Interviewer: The binder, an antibody Fv, covers a largely helical surface of a DUF559 domain-containing protein, where acidic side chains border a hydrophobic patch.

The target sequence is: MAHSNINPKTRTRAQTLRRELTKAEQEMWDLLRDFRPRGARFRRETPIGPYIADFAWLSAKIIIEVDGHSHETNDGRRHDKQRDAWLRSQGFKVLRFDNDQVLDNSDYIFITLEAAISRFLKSEGATP

The starting design is: VH: DVQLQESGPSLVKPSQTLSLTCSVTGDLYKRSWWSWIRKFPGNRLEYMGFVNTNGKTSYNPSLKSRISITRDTSKNQYYLDLNSVTTEDTATYYCANPLRGYWGQGTLVTVSA VL: DIVLTQSPATLSVTPGNSVSLSCRASQSVDGLLHWYQQKSHESPRLLIKYAFILLSGIPSRFSGSGSGTDFTLSINSVETEDFGMYFCQQLIGELLTFGGGTKLEIK

The two are predicted to dock like this:
């Protein structure tokens, strides 16, 4: 069957874009796992109400979102804003980052994470 | 641990370029802001900008037309070039990673004819 | 630019007394605020990160509090080695800024 309808350049481009999104999600996961020895318990792809969070620490009510391209459209921004408002109404702290921020400025992402995690751990009296 | 050491001239003439080197020893983090910060007479601190390990730069807008921060990962060094200096650029210059709280010892640079 | 206003500019204290140093931001910095000490002829030393987290090796008489725009560094029972300059620094975004400093001096 001579029957791939997909242009090889289009397939290669799609694979490249997907790999870049995977890199950002992996970088975020690596950042979050650095906090596990301090007592942080993030999970990936966590269901919360009608939504699935990219990363969540449920007992701390901290959500981390890594966005690809959806935040750049009016509909994507509206959906993210509605989602974030609902999650915050349930008591969650939502930290949202672009792929580019995670890939290019992970040190700033790390300090933002460290501040939020440390505030929760101090409020619990759990930090040794 | 990480140590930072400034080197370069202590005296520069007006209109010249101030060029400093920061040598980094210890474990170099992939996620570091390698910064320059200066302290003027009278104890005012000014953040000048950074280069990170990916080569991204960010500069204080007040210096944007005059400043360049670059790095050489093979030497574990990064550099400050400040063009067209005046006597108002006289300060103690620090290389630093302010996100982690690491600072060099500082080097006084005087701009004088 | 986020402006940090420190007060007072100079604080004279007798050793053994307690003090509080103020840092006010022109807009919210979300608790991303560091406190530094700088003694004469030394580099700045990070004391407190993220408004309230004391670094290892810093005496427990130092503490930080505040959020949003108003931040406080407290020193219980000031000791002679505590005299010097204190700076706050904000970490919102890529343009970091510092307060003008508070000089803590012996009364």
């Amino acid at each position: 069957m001579a029957h791939s309808n997909i242009n090889p350049k289009t397939r290669t481009r799609a694979q490249t874009l997907r790999r870049e999104l995977t890199k950002a999600e992996q970088e975020m996961w690596d950042l979050l796992r650095d906090f596990r020895p301090r007592g942080a318990r993030f999970r990936r792809e966590t269901p919360i109400g009608p939504y699935i969070a990219d990363f969540a620490w449920l007992s701390a009510k901290i959500i981390i979102e890594v966005d690809g391209h959806s935040h750049e459209t009016n509909d994507g921004r509206r959906h993210d804003k509605q989602r974030d408002a609902w999650l915050r109404s349930q008591g969650f702290k939502v930290l949202r980052f672009d792929n580019d921020q995670v890939l290019d400025n992970s040190d700033y992402i790390f300090i933002t994470l460290e501040a939020a995690i440390s505030r929760f751990l101090k409020s619990e009296g759990a930090t040794p | 641990d990480v140590q930072l050491q400034e080197s370069g001239p202590s005296l520069v003439k007006p209109s010249q370029t101030l060029s400093l080197t920061c040598s980094v020893t210890g474990d170099l983090y992939k996620r570091s802001w390698w910064s320059w910060i200066r302290k003027f007479p009278g104890n005012r601190l000014e953040y000048m900008g950074f280069v990170n390990t990916n080569g991204k730069t960010s500069y204080n807008p007040s210096l944007k037309s005059r400043i360049s921060i670059t790095r050489d990962t093979s030497k574990n060094q990064y550099y400050l070039d400040l063009n067209s200096v005046t006597t108002e650029d006289t300060a103690t210059y620090y290389c630093a990673n302010p996100l982690r709280g690491y600072w060099g010892q500082g080097t006084l640079v005087t701009v004088s004819a | 630019d986020i402006v940090l206003t420190q007060s007072p500019a100079t604080l004279s204290v007798t050793p053994g007394n307690s003090v509080s140093l103020s840092c006010r931001a022109s807009q919210s910095v979300d608790g991303l605020l560091h406190w530094y000490q700088q003694k004469s002829h030394e580099s700045p030393r990070l004391l407190i990160k993220y408004a309230f987290i004391l670094l290892s090796g810093i005496p427990s008489r130092f503490s930080g509090s505040g959020s949003g725009t108003d931040f406080t560094l407290s020193i219980n029972s000031v000791e002679t080695e505590d005299f010097g300059m204190y700076f706050c620094q904000q970490l919102i975004g890529e343009l970091l800024t510092f307060g003008g400093g508070t000089k803590l001096e012996i009364k």

How should we read the results?

Designer: Every structure and binding effect here is a computed prediction, not a measurement. Binder residues are marked HC or LC, for heavy or light chain, and numbered sequentially along each. Unmarked residues are the target's. Each step modifies the current lead, initially the starting design, and is compared with it.

Interviewer: Are HC Leu99Gly, LC Leu32Ala and LC Gly93Asp likely to strengthen binding?

Designer: No, they probably weaken it greatly. HC Leu99 rests against Asp107 and Ile111, LC Leu32 grazes the hydrophobic patch, and LC Gly93's backbone hydrogen-bonds to Tyr108. The variant has no reliable pose, perhaps because trimming both leucines removes nonpolar support.

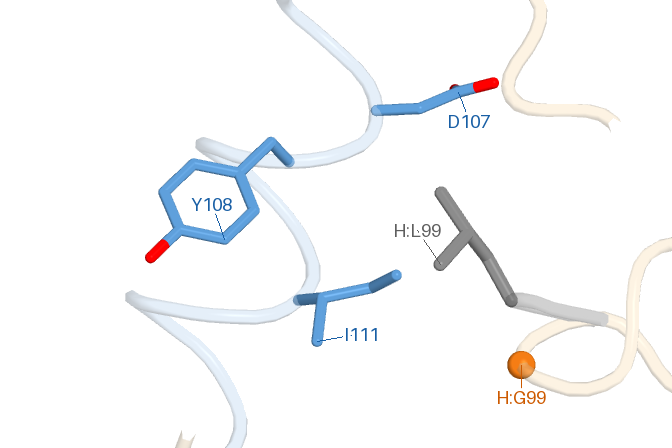
HC Leu99Gly near Asp107, Tyr108 and Ile111, with old side chains gray, new ones orange and target residues blue. Here and below, any dashes link polar atoms that lie close in one sampled model; the text follows the consensus of the predictions, so the two can differ.

Interviewer: Do LC Leu91Met and LC Glu94Arg weaken or strengthen binding?

Designer: They weaken it, by prediction. Methionine keeps leucine's contact with Ile111, but arginine drops glutamate's hydrogen bond to Asn105. HC Trp33 loses its bond there too, while HC Lys56 gains a salt bridge to Asp104.

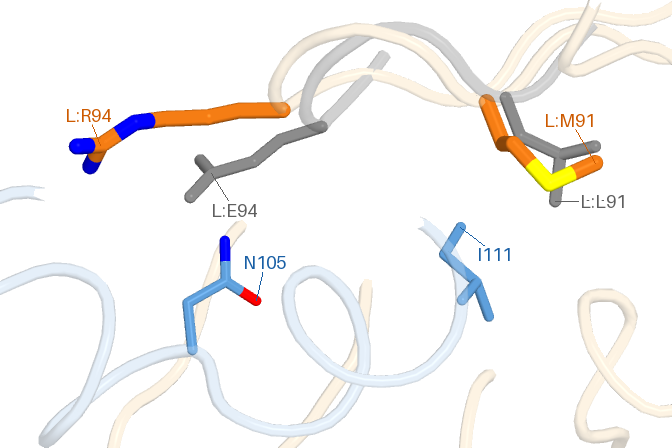
LC Leu91Met and LC Glu94Arg with Asn105 and Ile111.

Interviewer: Do LC Leu32Ser, LC Tyr50His and LC Phe52Asn sacrifice binding strength?

Designer: Yes, predicted strength falls sharply, and no dependable pose emerges. LC Tyr50 covers Ile111, Glu114 and Ala115 and hydrogen-bonds to Glu114, while LC Phe52 lies against Ser118, Arg119 and Lys122. Smaller, polar replacements, including serine for the lightly touching leucine, presumably cover this helix poorly.

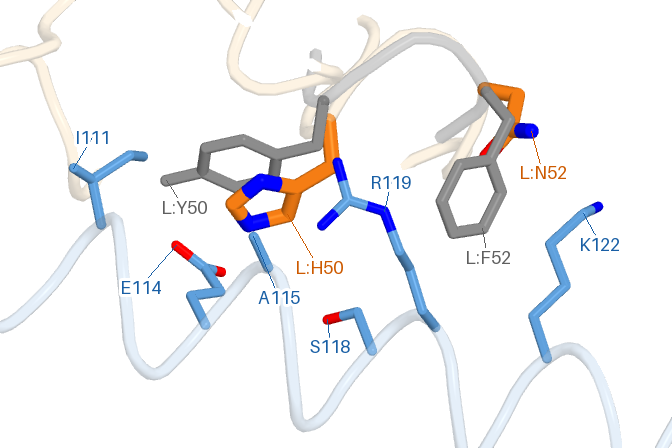
LC Tyr50His and LC Phe52Asn with Ile111, Glu114, Ala115, Ser118, Arg119 and Lys122.

Interviewer: Are HC Arg31Ala, HC Leu99Phe and LC Leu91Phe gain-of-affinity substitutions?

Designer: No, modelled affinity drops steeply. Alanine gives up arginine's salt bridge to Glu27 and its packing against Leu31. HC Phe99 keeps Ile111 but leaves Asp107, and LC Phe91 loses Ile111. Both hydrogen bonds to Asn105 go, and new contacts from neighboring CDR-H1 residues apparently cannot compensate.

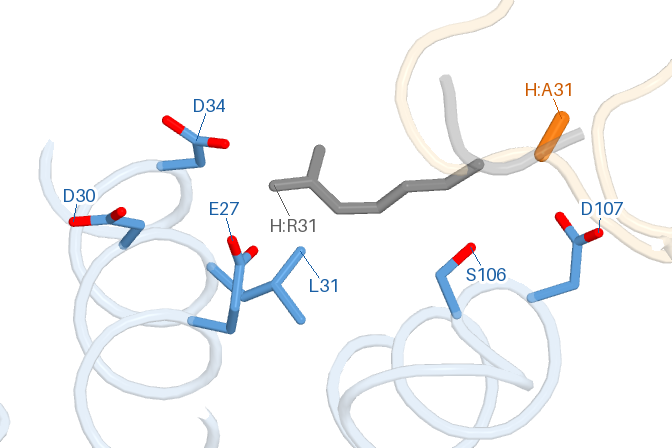
HC Arg31Ala with Glu27, Leu31, Ser106 and Asp107.

Interviewer: Are HC Arg31Ser and LC Gly93Ser likely to strengthen binding?

Designer: No, they probably weaken it. HC Ser31 only brushes Ser106 and Asp107, and the Glu27 salt bridge is gone. In CDR-L3, the bonds to Tyr108 and Asn105 disappear, although LC Phe52 gains a backbone bond to Lys122.

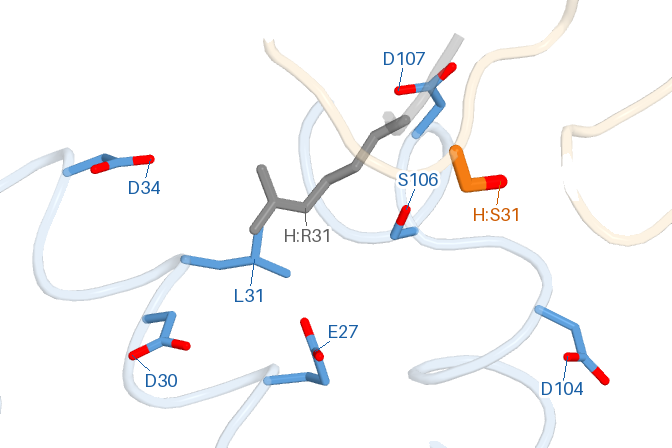
HC Arg31Ser with Glu27, Leu31, Ser106 and Asp107.

Interviewer: Do HC Lys30Arg and HC Arg31Val weaken or strengthen binding?

Designer: They strengthen predicted binding, and this becomes the current lead. Where lysine has no lasting contact, HC Arg30 forms salt bridges with both Glu27 and Asp34 and lies against Leu31. HC Val31 merely grazes Asp107, and HC Trp33 loses its Asn105 hydrogen bond. The arginine's job seems to move one position along, where it reaches another carboxylate.

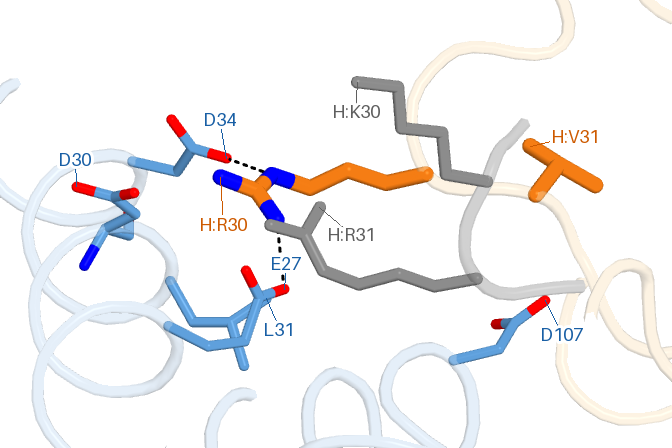
HC Lys30Arg and HC Arg31Val with Glu27, Leu31, Asp34 and Asp107, the old binder laid onto the new pose.

Interviewer: Do HC Ser32Lys, HC Leu99Asp and HC Arg100Leu sacrifice binding strength?

Designer: Yes, heavily in the prediction, leaving no trustworthy pose. All three original residues engage Asp107: serine through its backbone, leucine by packing, and arginine by a salt bridge while also touching Phe110. Removing that positive charge and adding a negative one plausibly repels Asp107.

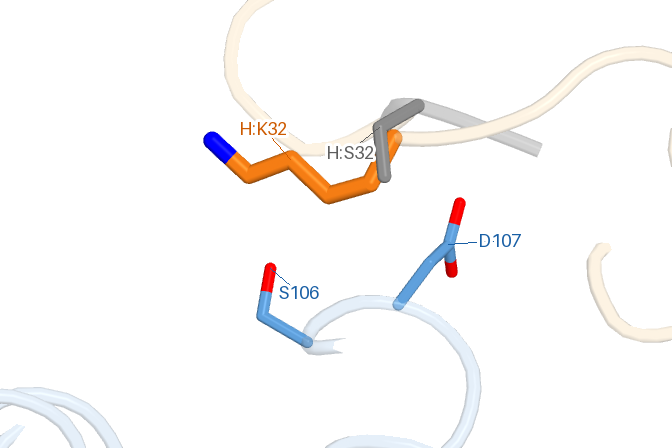
HC Ser32Lys with Ser106 and Asp107, the variant laid onto the earlier design's pose.

Interviewer: Are HC Ser32Asn, HC Leu99Tyr and LC Glu94Arg gain-of-affinity substitutions?

Designer: Yes, computed affinity improves, and all three enter the current lead. Asparagine keeps the backbone bond to Asp107 and adds a hydrogen bond to Ser106. Tyrosine extends leucine's packing to Asn105 and Tyr108 and hydrogen-bonds to Asn105. LC Arg94 gives up only a faint Asn105 contact, and HC Lys56 again pairs with Asp104. No single substitution can take the credit.

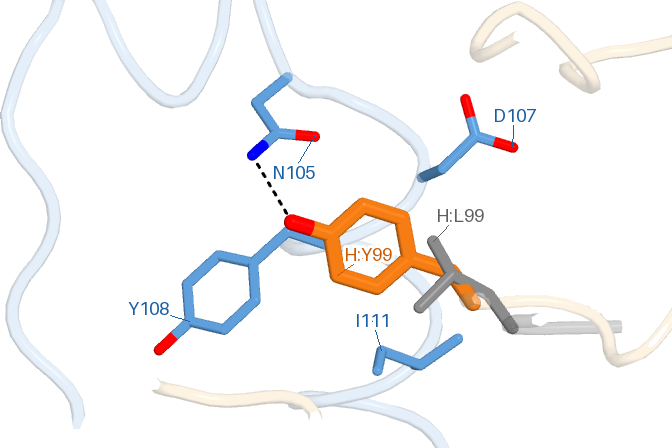
HC Leu99Tyr with Asn105, Asp107, Tyr108 and Ile111.

Interviewer: Are HC Trp33Gln, HC Arg100Phe and LC Leu55Met likely to strengthen binding?

Designer: No, they are probably neutral, so the lead stays. Glutamine retains tryptophan's contacts and adds hydrogen bonds to Asn105 and the backbone of Ser106 and Asp107. Phenylalanine trades the Asp107 salt bridge for broader packing that reaches Ile111. HC Tyr99 loses Asn105, and LC position 55 stays off the target. Gains and losses may cancel.

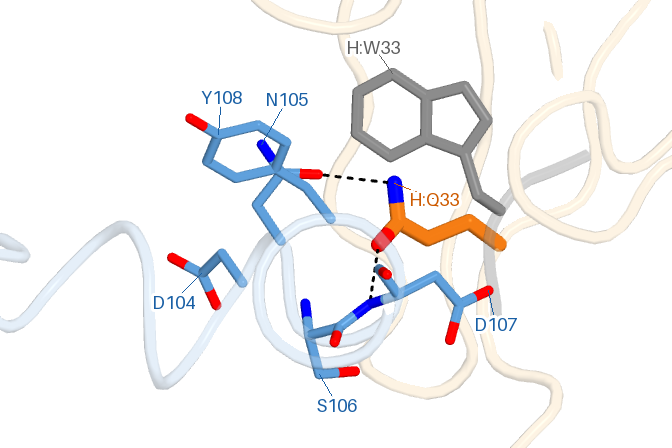
HC Trp33Gln with Asn105, Ser106 and Asp107.

Interviewer: Do HC Tyr29Arg, LC Phe52Trp and LC Leu55Met weaken or strengthen binding?

Designer: Neither; predicted binding is steady, and the lead is kept. Arginine turns a hydrogen bond with Asp34 into a salt bridge, tryptophan adds Pro128 to phenylalanine's contacts, and methionine makes no lasting contact. The additions bring no evident benefit.

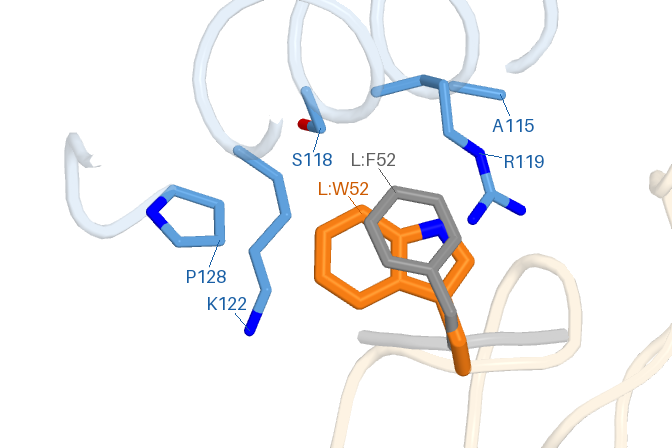
LC Phe52Trp with Ser118, Arg119, Lys122 and Pro128.

Interviewer: Do HC Val31His, LC Leu32Tyr and LC Ile53Leu sacrifice binding strength?

Designer: Yes, the modelled loss is large. Histidine brushes Asp30 instead of Asp107, and leucine loosens isoleucine's contact with Ser118. Tyrosine packs against Ile111, yet heavy-chain hydrogen bonds to Asp34, Asp104 and Asp107 vanish. Added bulk may disturb the fit across the interface.

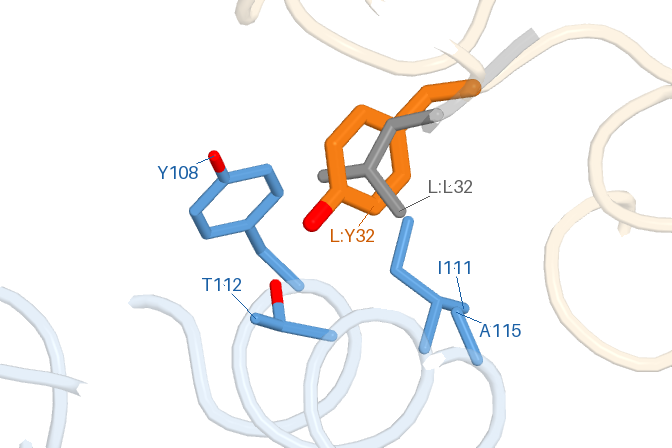
LC Leu32Tyr with Tyr108, Ile111, Thr112 and Ala115.

Interviewer: Are LC Phe52Trp and LC Ile92Tyr gain-of-affinity substitutions?

Designer: No, predicted affinity is essentially unchanged, and neither is kept. Tryptophan covers the same residues as phenylalanine, and tyrosine, like isoleucine, only skims Tyr108. The larger side chains seem to find little extra to grip.

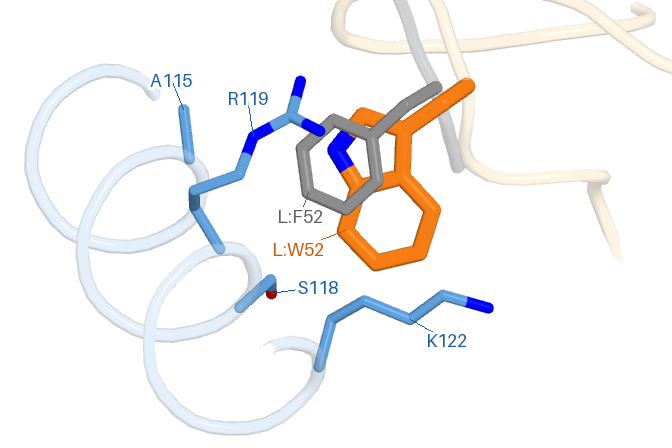
LC Phe52Trp with Ser118, Arg119 and Lys122.

Interviewer: Are HC Tyr99Leu and LC Phe52Trp likely to strengthen binding?

Designer: No, they probably weaken it. Leucine still touches Asp107, Tyr108 and Ile111, but loses all contact with Asn105. Tryptophan exchanges Arg119 for Pro128. Since it appears in neutral variants, losing the tyrosine is the likelier cause, though that is not tested alone.

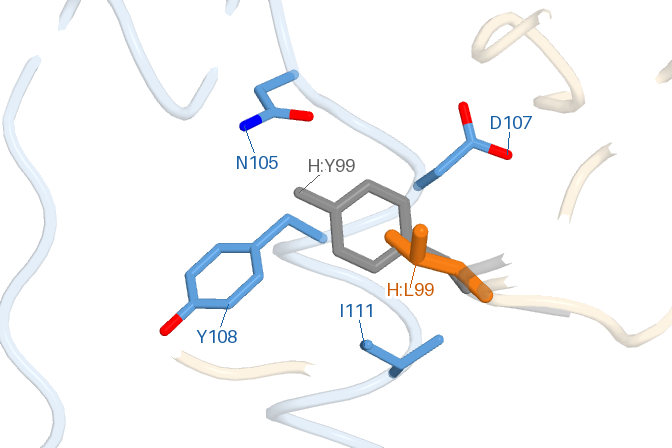
HC Tyr99Leu with Asn105, Asp107, Tyr108 and Ile111.

Interviewer: Do HC Tyr29Lys, HC Trp33Asn and LC Phe52Trp weaken or strengthen binding?

Designer: Neither; computed binding holds, as does the lead. Lysine loses the Asp34 bond, asparagine keeps Asp107 but leaves Asn105, and tryptophan adds Pro128. Polar links from CDR-H2 to Asp104 also go. The contacts do not explain why this costs so little.

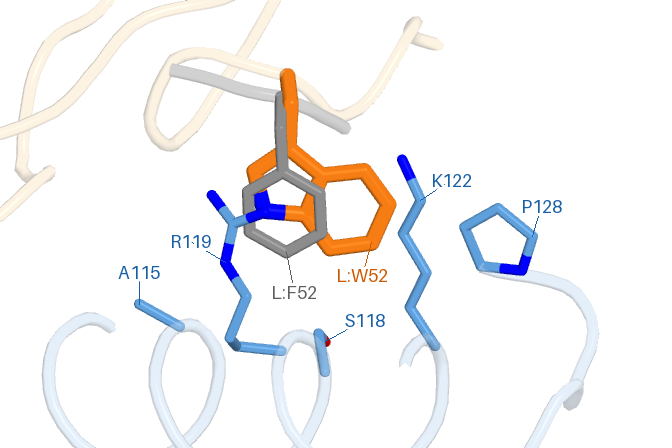
LC Phe52Trp with Ser118, Arg119, Lys122 and Pro128.

Interviewer: Do HC Tyr29Asp, HC Tyr99Arg and HC Arg100Lys sacrifice binding strength?

Designer: Yes, predicted strength drops greatly, and the binder sits differently. Aspartate leaves Asp34 and just grazes Lys23. HC Arg99 pairs with Asp107 but loses tyrosine's hold on Asn105, Tyr108 and Ile111, while HC Lys100 abandons Asp107 and Phe110 for Glu27. Charge pairing apparently cannot replace that packing.

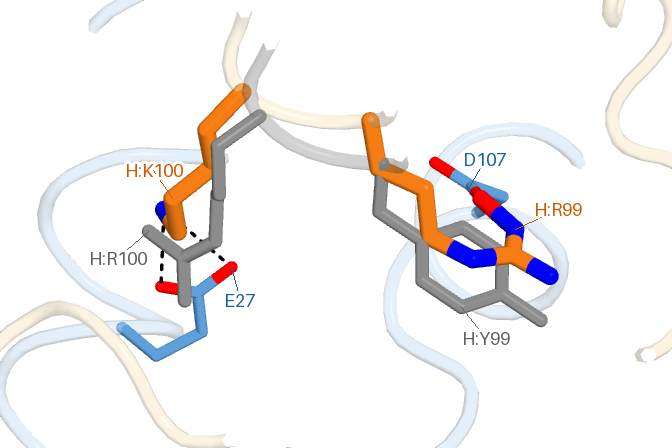
HC Tyr99Arg and HC Arg100Lys with Glu27 and Asp107, the old binder laid onto the new pose.

Interviewer: Are HC Arg30Leu and HC Val31Tyr gain-of-affinity substitutions?

Designer: No, they reduce predicted affinity. Leucine loses the salt bridges to Glu27 and Asp34 and the contact with Leu31. Both new side chains only brush Asp107, so the missing charge is the likely explanation.

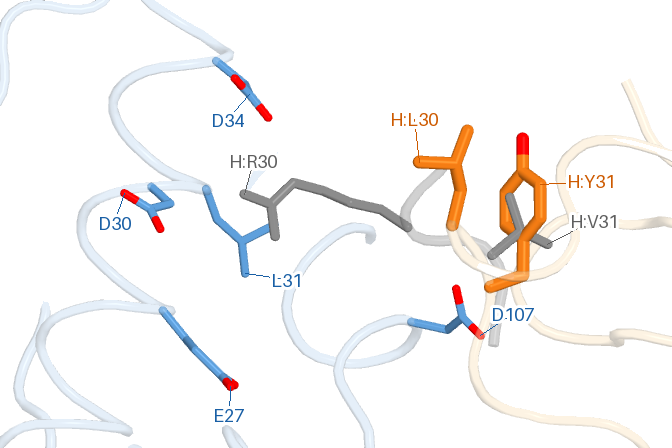
HC Arg30Leu and HC Val31Tyr with Glu27, Leu31, Asp34 and Asp107.

Interviewer: Which design is best overall?

Designer: The one carrying HC Lys30Arg, HC Arg31Val, HC Ser32Asn, HC Leu99Tyr and LC Glu94Arg. It is predicted to bind far better than the start, with a confidently modelled interface.

Its sequence is: VH: DVQLQESGPSLVKPSQTLSLTCSVTGDLYRVNWWSWIRKFPGNRLEYMGFVNTNGKTSYNPSLKSRISITRDTSKNQYYLDLNSVTTEDTATYYCANPYRGYWGQGTLVTVSA VL: DIVLTQSPATLSVTPGNSVSLSCRASQSVDGLLHWYQQKSHESPRLLIKYAFILLSGIPSRFSGSGSGTDFTLSINSVETEDFGMYFCQQLIGRLLTFGGGTKLEIK

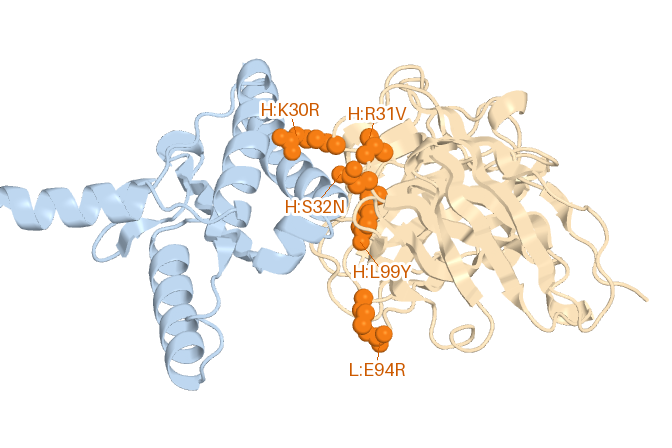
The final complex, target pale blue and binder pale orange, with side chains that differ from the start as orange spheres.

Interviewer: What does this target want from a binder?

Designer: The predictions favor positive charge facing its acidic residues, especially HC Arg30 between Glu27 and Asp34, with HC Lys56 at Asp104 and LC Lys49 at Glu114. Asp107 is a hub, met by HC Asn32, HC Trp33, HC Asn97 and HC Arg100, although position 33 tolerates amides and position 100 phenylalanine in the combinations tried.

They also favor HC Tyr99, which both covers the patch around Ile111 and hydrogen-bonds to Asn105, and aromatic LC Tyr50 and LC Phe52 along the helix, with no evident gain from tryptophan at the latter.

Since substitutions come in groups, the cautions are inferences: avoid leaving Glu27 without a CDR-H1 arginine, putting glycine or a charged residue at HC position 99, making the CDR-L2 aromatics small and polar, or greatly resizing LC Leu32.